The starting design is a nanobody modelled against a dynein light chain from Triticeae, with CDR2 beside a target helix and CDR3 along a neighbouring strand.

Target: MPHFPRRLEPKRLALALKKEFDTAYGAAWHCIVGTSFGSYVTHAKGGFLYFSVDKVYILLFRTAVEPPPH

Starting nanobody: QVQLVESGGGSVQAGGSLRLSCAASGTVNSIAIYGWFRQAPGKEREGVAALFAGMGTTYYADSVKGRFTVSLDNAKNTVYLQMNSLKPEDTALYYCAAMVINTGGHGNPGLFKYWGQGTQVTVSA

This is the structural model for those sequences.
Amino acid sequence: MPHFPRRLEPKRLALALKKEFDTAYGAAWHCIVGTSFGSYVTHAKGGFLYFSVDKVYILLFRTAVEPPPH
Amino acid sequence: QVQLVESGGGSVQAGGSLRLSCAASGTVNSIAIYGWFRQAPGKEREGVAALFAGMGTTYYADSVKGRFTVSLDNAKNTVYLQMNSLKPEDTALYYCAAMVINTGGHGNPGLFKYWGQGTQVTVSA
């Protein structure tokens, strides 16, 4: 029953969603989960999702990934 | 473009079960999140459940945890909401919604853009 839900802690849900989106749609995704927060982000076009269930807000956004320097 | 069609609503006694279906068509590969929402008369629409299509992560409102289960059949592009132990308070018009990712260009992301017409669930005491 790994998919039968129990309420996830906001930090654990955010990590799970970030990993899922990186895998499914390519890096780099960022995720914030909380009941009350302000945000101001720059994101790639088409890479911004924001919604809530109950009073928990979920923000997912994508930024470009640059190779590390030598 | 995505089209969503709900079905499976109806009347049931408290304690009963119903399964709602949401058939998705069109550019379904662009759907990142499926949502179930409900609106009772005189109340604001509320989110009930979400399913993240990538790996099937799910999230539920506290009022339905342990009673409702959302699932996705990828072969049929159909999302289900299994509703068990129904209560009169669950009476509402239930909507399926989708949020898309546009990985190849411009769009208006960030909101549930696509909605079904809704299916009525009525739970009598």
């Amino acid at each position: 029953m790994p998919h039968f839900p129990r309420r996830l802690e906001p930090k654990r849900l955010a990590l799970a969603l970030k990993k899922e989106f990186d895998t499914a749609y390519g890096a780099a995704w960022h995720c914030i989960v909380g009941t009350s927060f302000g945000s101001y982000v720059t994101h790639a076009k088409g890479g911004f999702l924001y919604f809530s269930v109950d009073k928990v807000y979920i923000l997912l956004f994508r930024t470009a990934v640059e190779p590390p320097p030598h | 473009q995505v089209q969503l069609v709900e079905s499976g609503g109806g009347s049931v006694q408290a304690g009963g079960s119903l399964r709602l279906s949401c058939a998705a068509s069109g550019t379904v590969n662009s759907i990142a999140i499926y949502g179930w929402f409900r609106q009772a008369p005189g109340k604001e629409r509320e989110g009930v459940a979400a399913l993240f299509a990538g790996m099937g992560t799910t999230y539920y409102a506290d009022s339905v945890k342990g009673r409702f289960t959302v699932s996705l059949d990828n072969a049929k592009n159909t999302v289900y909401l299994q509703m068990n132990s129904l209560k009169p308070e669950d009476t509402a018009l239930y909507y399926c919604a989708a949020m898309v990712i546009n990985t190849g260009g411009h769009g208006n992301p960030g909101l549930f853009k696509y909605w079904g017409q809704g299916t009525q669930v009525t739970v009598s005491a």

Numbering runs sequentially along each chain, without an antibody scheme. Binder Ile33, Ala50, Phe52, Met99 and Phe112 surround target Phe51. CDR2 hydrogen-bonds to target Glu20, while the backbone of binder Gly110 pairs with target Phe48 and Tyr50. All structures and binding effects here are computational estimates awaiting experimental confirmation. Each variant is made from, and compared with, the best design so far, called the template.

## Variant 1: G56L

G56L, in CDR2, is predicted to be neutral. Leucine, like glycine, only grazes target Glu20, so its bulk adds no packing. Binder His106 loses its packing against target Lys45 at no evident cost. The template stays.

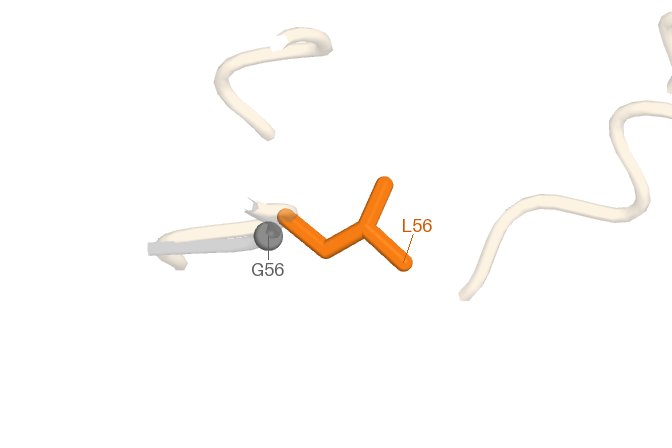
G56L, with no target residue near enough to draw; close-ups show the old side chain in gray, the new in orange and target residues in blue. The close-ups each come from a single predicted structure, whose polar contacts are dashed; only those that persist from model to model count as bonds in the text.

## Variant 2: T58I

With T58I, also in CDR2, the modelled interface is essentially as good as before, and the mutation is not kept. Neither side chain steadily contacts the target. Binder His106 again stops resting against target Lys45.

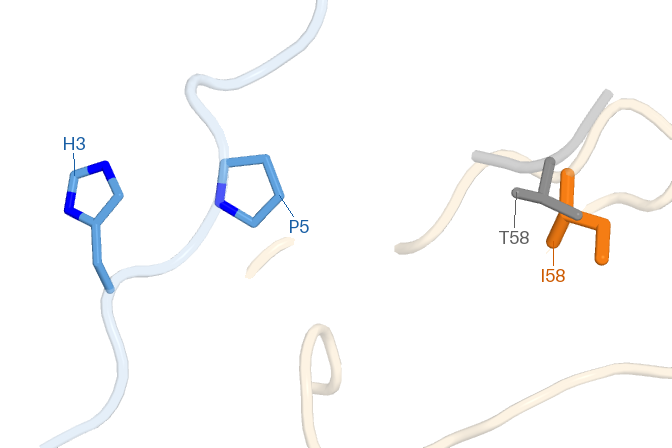
T58I, with target His3 and Pro5.

## Variant 3: M55G

M55G, in CDR2, far outperforms the template in silico and is carried forward. Methionine lay against target Glu20 and Thr23; glycine keeps only the backbone hydrogen bond to Glu20. Binder Gly56 and Thr57 gain backbone bonds to that glutamate, while Gly54 loses its own and Ala32 leaves target Tyr25. Glycine's flexibility probably lets the loop fit more closely around the carboxylate.

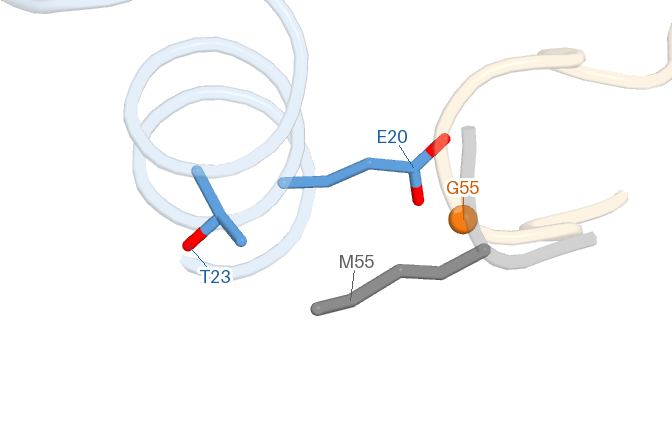
M55G, with target Glu20 and Thr23.

## Variant 4: I33L

The CDR1 mutation I33L is predicted to be deleterious and is dropped. Leucine keeps isoleucine's contact with target Phe51 but not Leu49. Binder Ala50 also leaves Phe51, and Gly110 loses its bond to target Tyr50. Moving the side-chain branch may disturb the surrounding fit.

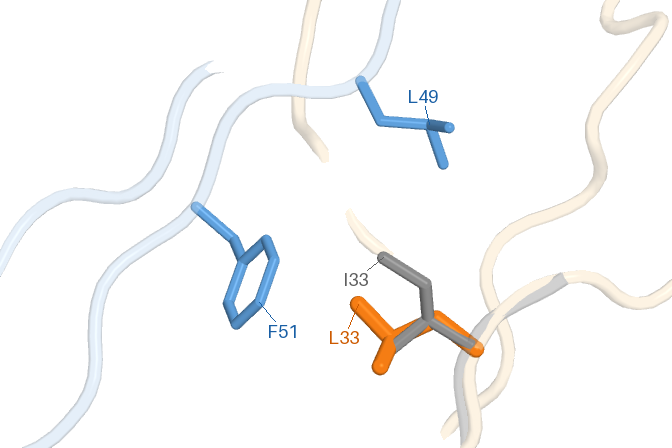
I33L, with target Leu49 and Phe51.

## Variant 5: T103V

T103V, in CDR3, underperforms in silico, so the template stands. Threonine has no steady target contact, and valine merely brushes target Gly46. The contacts do not explain the loss.

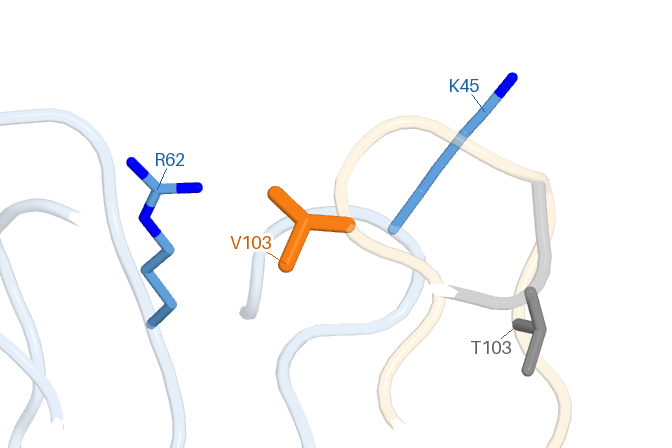
T103V, with the old binder laid onto the new pose, near target Lys45 and Arg62.

## Variant 6: G56N

G56N is predicted to destabilize the complex and is discarded. Binder Gly56 now has a backbone bond to target Glu20, which asparagine reduces to a marginal contact. Leucine was tolerated before this bond existed, suggesting that glycine matters here once M55G has rearranged the loop's bonds.

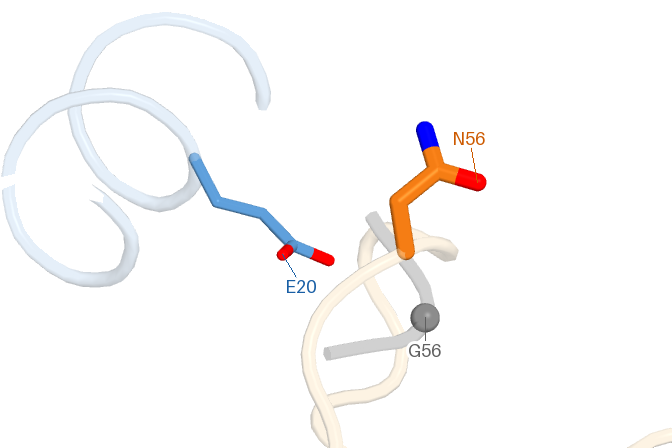
G56N, with target Glu20.

## Variant 7: F52W

With F52W in CDR2, the modelled interface deteriorates sharply, and phenylalanine stays. Tryptophan retains contact with target Leu17, Phe21 and Phe51 and adds Ile58, while binder Ile33 reaches Phe21. However, binder Gly56 loses its bond to target Glu20. Despite the extra contacts, the larger ring may crowd the pocket and displace the loop.

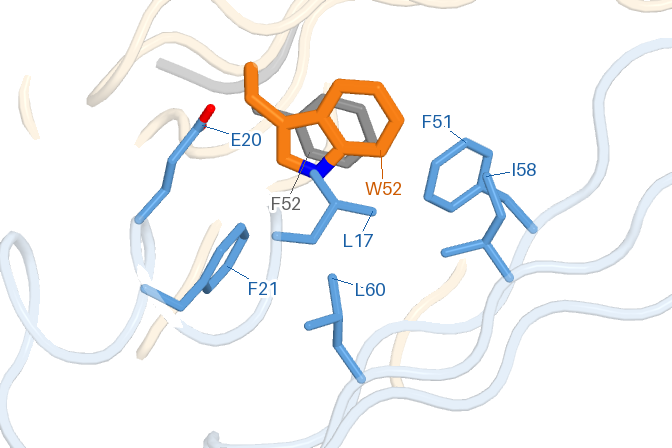
F52W, with target Leu17, Glu20, Phe21, Phe51 and Ile58.

## Variant 8: Y59D

Y59D, in CDR2, is predicted to be strongly deleterious and is rejected. Tyrosine covers target Leu13, Val53 and Val56. The variant cannot be placed reliably, so its contacts are unknown, but a short, charged side chain is probably a poor match for this hydrophobic patch.

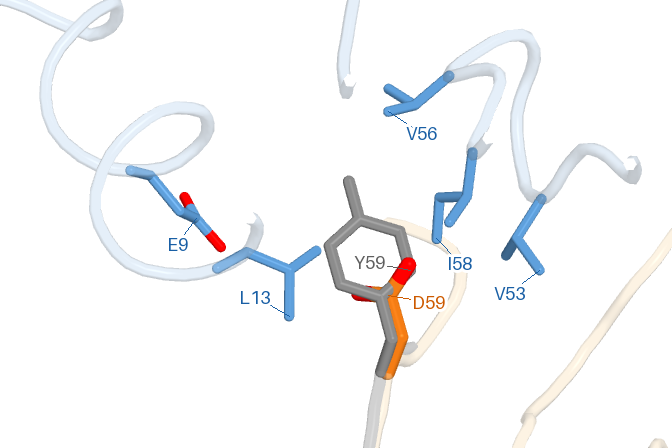
Y59D laid onto the earlier design's pose, with target Glu9, Leu13, Val53, Val56 and Ile58.

## Variant 9: I31G

I31G, in CDR1, roughly matches the template in silico and is not adopted. A glancing contact with target Tyr25 disappears, the pose shifts, and binder Ile33 gains contact with target Phe21. The side chain at position 31 appears dispensable.

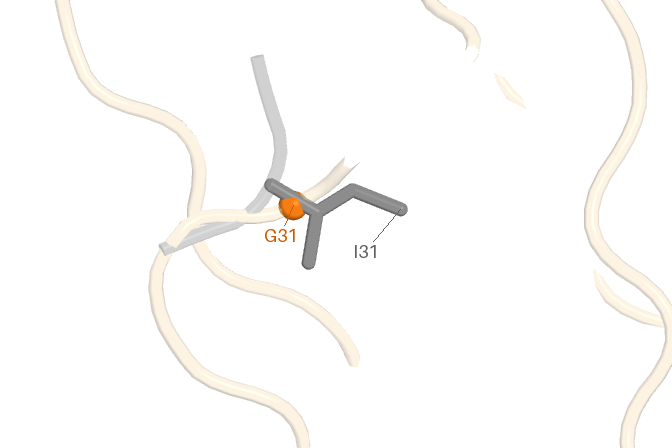
I31G, with no target residue near enough to draw.

## Variant 10: N102Y

The predicted effect of N102Y, in CDR3, is neutral, leaving the template unchanged. Both residues only skim target Gly46, so the aromatic ring finds no new surface to cover.

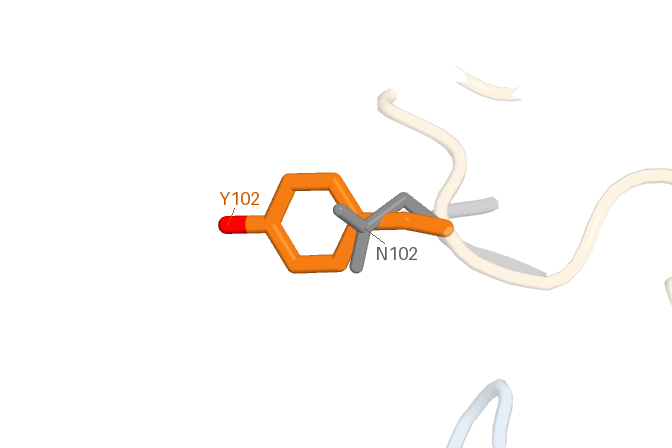
N102Y, with no target residue within drawing range.

## Variant 11: I33V

I33V is predicted to stabilize the complex and joins M55G in the template. Valine keeps target Phe51 and gives up Leu49, while binder Asn102 gains a backbone-to-backbone bond with target Gly46. Leucine also lost Leu49, so that contact cannot explain their opposite outcomes. Valine's smaller, still beta-branched shape may let CDR3 settle against the target.

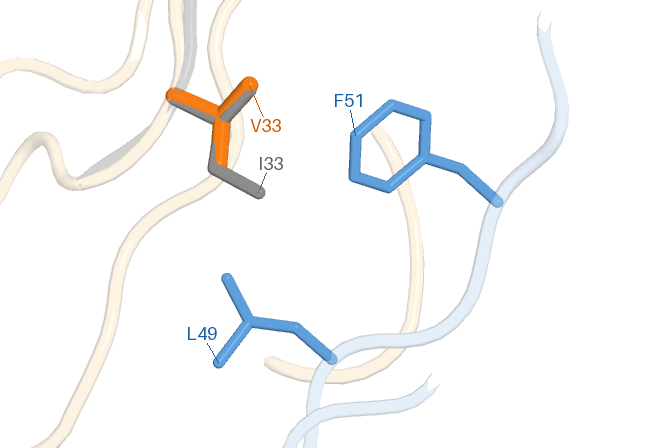
I33V, with target Leu49 and Phe51.

## Variant 12: T57K

T57K, in CDR2, greatly underperforms in silico and is dropped. Threonine rests against target Leu17 and bonds to Glu20 through both backbone and side chain. Lysine makes only faint contact with these and with target Leu13 and Ala16. Although its charge complements the glutamate, no salt bridge appears.

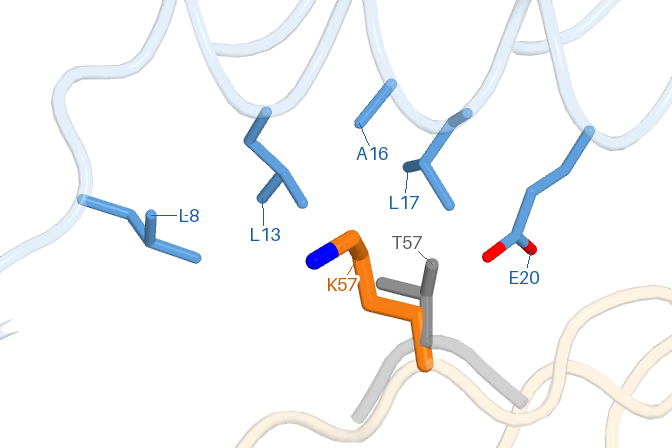
T57K, with target Leu13, Ala16, Leu17 and Glu20.

## Variant 13: T57F

T57F is predicted to destabilize the complex severely, so threonine stays. Phenylalanine loses the same bonds and only grazes target Ala16, Leu17 and Glu20. Together, the two substitutions suggest that this position needs a compact side chain with a well-placed hydroxyl.

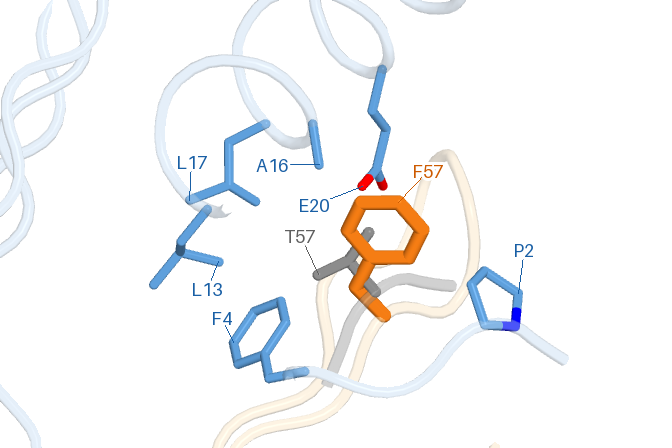
T57F, with target Leu13, Ala16, Leu17 and Glu20.

## Variant 14: G110K

With G110K in CDR3, the modelled interface deteriorates, and the template is retained. Glycine's backbone bond with target Phe48 gives way to a slight contact with target Tyr50. A side chain here plausibly keeps the two backbones apart.

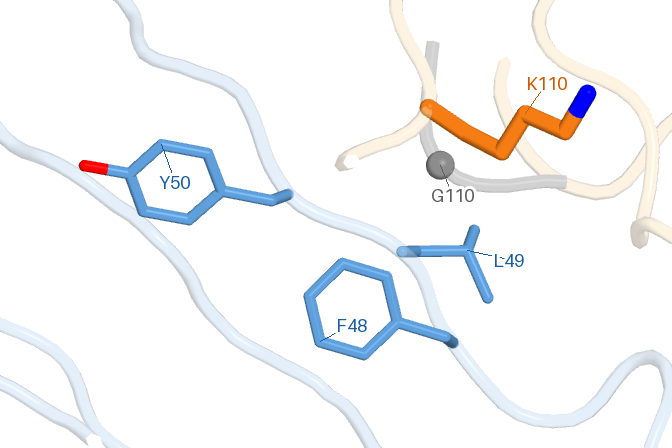
G110K, with target Phe48, Leu49 and Tyr50.

## Variant 15: F52L

F52L underperforms by a wide margin in silico and is rejected. No reliable binding arrangement emerges to compare with phenylalanine's seat among target Leu17, Phe21 and Phe51. Since tryptophan also fares poorly, the pocket seems to select for phenylalanine's size and flat shape.

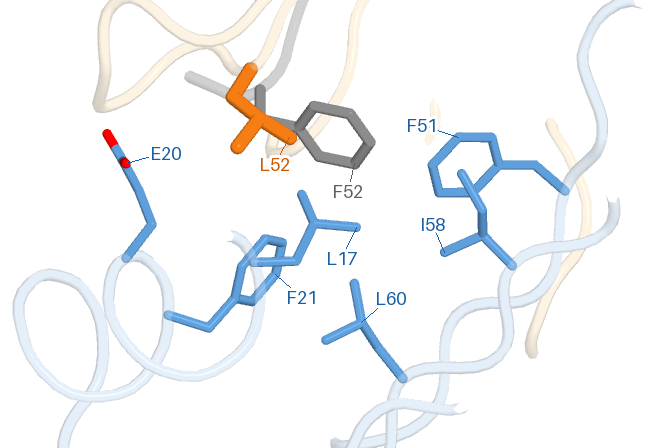
F52L, with target Leu17, Glu20, Phe21 and Phe51.

## Variant 16: M99V

M99V, in CDR3, is predicted to be beneficial and is kept. Valine contacts target Leu49 and Phe51 as methionine did, perhaps with less flexibility to lose on binding. Binder Gly54 regains its bond to target Glu20, and binder Pro109 settles against Phe48, while binder Ala50 leaves Phe51. Near target Asp54, binder Asp62 loses both a backbone bond and a like-charge encounter, but binder Glu46 brings another negative charge close. The gain may reflect these wider adjustments.

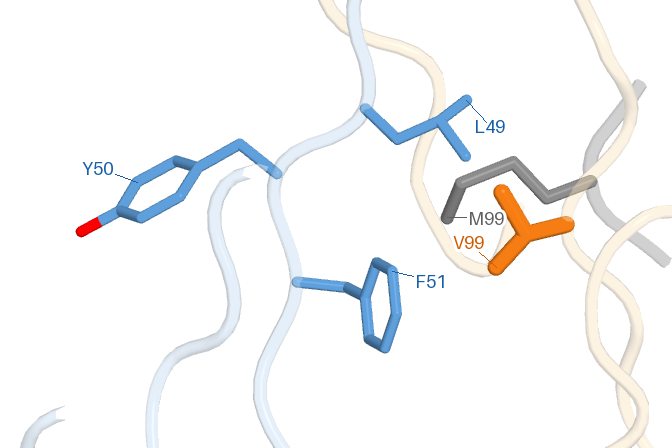
M99V, with target Leu49, Tyr50 and Phe51.

## The final design

The best design carries I33V/M55G/M99V. It far outperforms the start in silico, and its interface is predicted with confidence.

Final nanobody: QVQLVESGGGSVQAGGSLRLSCAASGTVNSIAVYGWFRQAPGKEREGVAALFAGGGTTYYADSVKGRFTVSLDNAKNTVYLQMNSLKPEDTALYYCAAVVINTGGHGNPGLFKYWGQGTQVTVSA

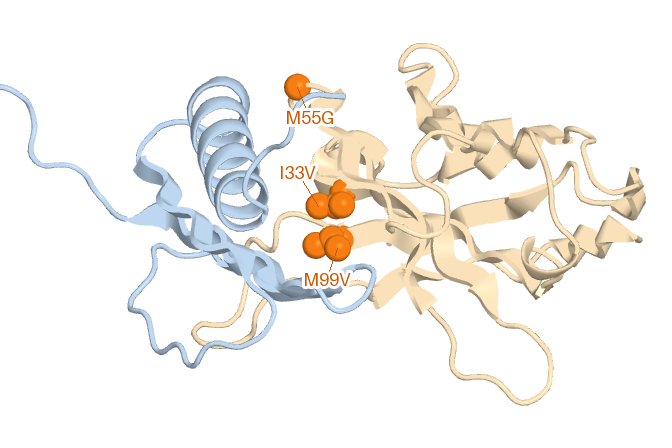
The final complex, with the target in pale blue, the binder in pale orange and the side chains that differ from the start as orange spheres.

## What the target wants

The predictions favor a closely fitted hydrophobic core. Binder Phe52 sits among target Leu17, Phe21 and Phe51, and binder Tyr59 covers target Leu13, Val53 and Val56. Compact, beta-branched valines at binder positions 33 and 99 suit the space around target Phe51. Binder Ile101, Pro109 and Phe112 extend the packing, although no variant tests them.

They also favor small residues where hydrogen bonds form: a glycine-rich stretch at binder positions 54 to 56, followed by Thr57, around target Glu20, and binder Gly110 against the target strand at Phe48 and Tyr50.

The models argue against resizing binder Phe52, putting aspartate at 59 or leucine at 33, and adding bulk at 57, at 110 or, once Gly55 is present, at 56. The substitutions tried at peripheral binder positions 31, 58 and 102 bring no predicted gain, and valine at 103 is disfavored.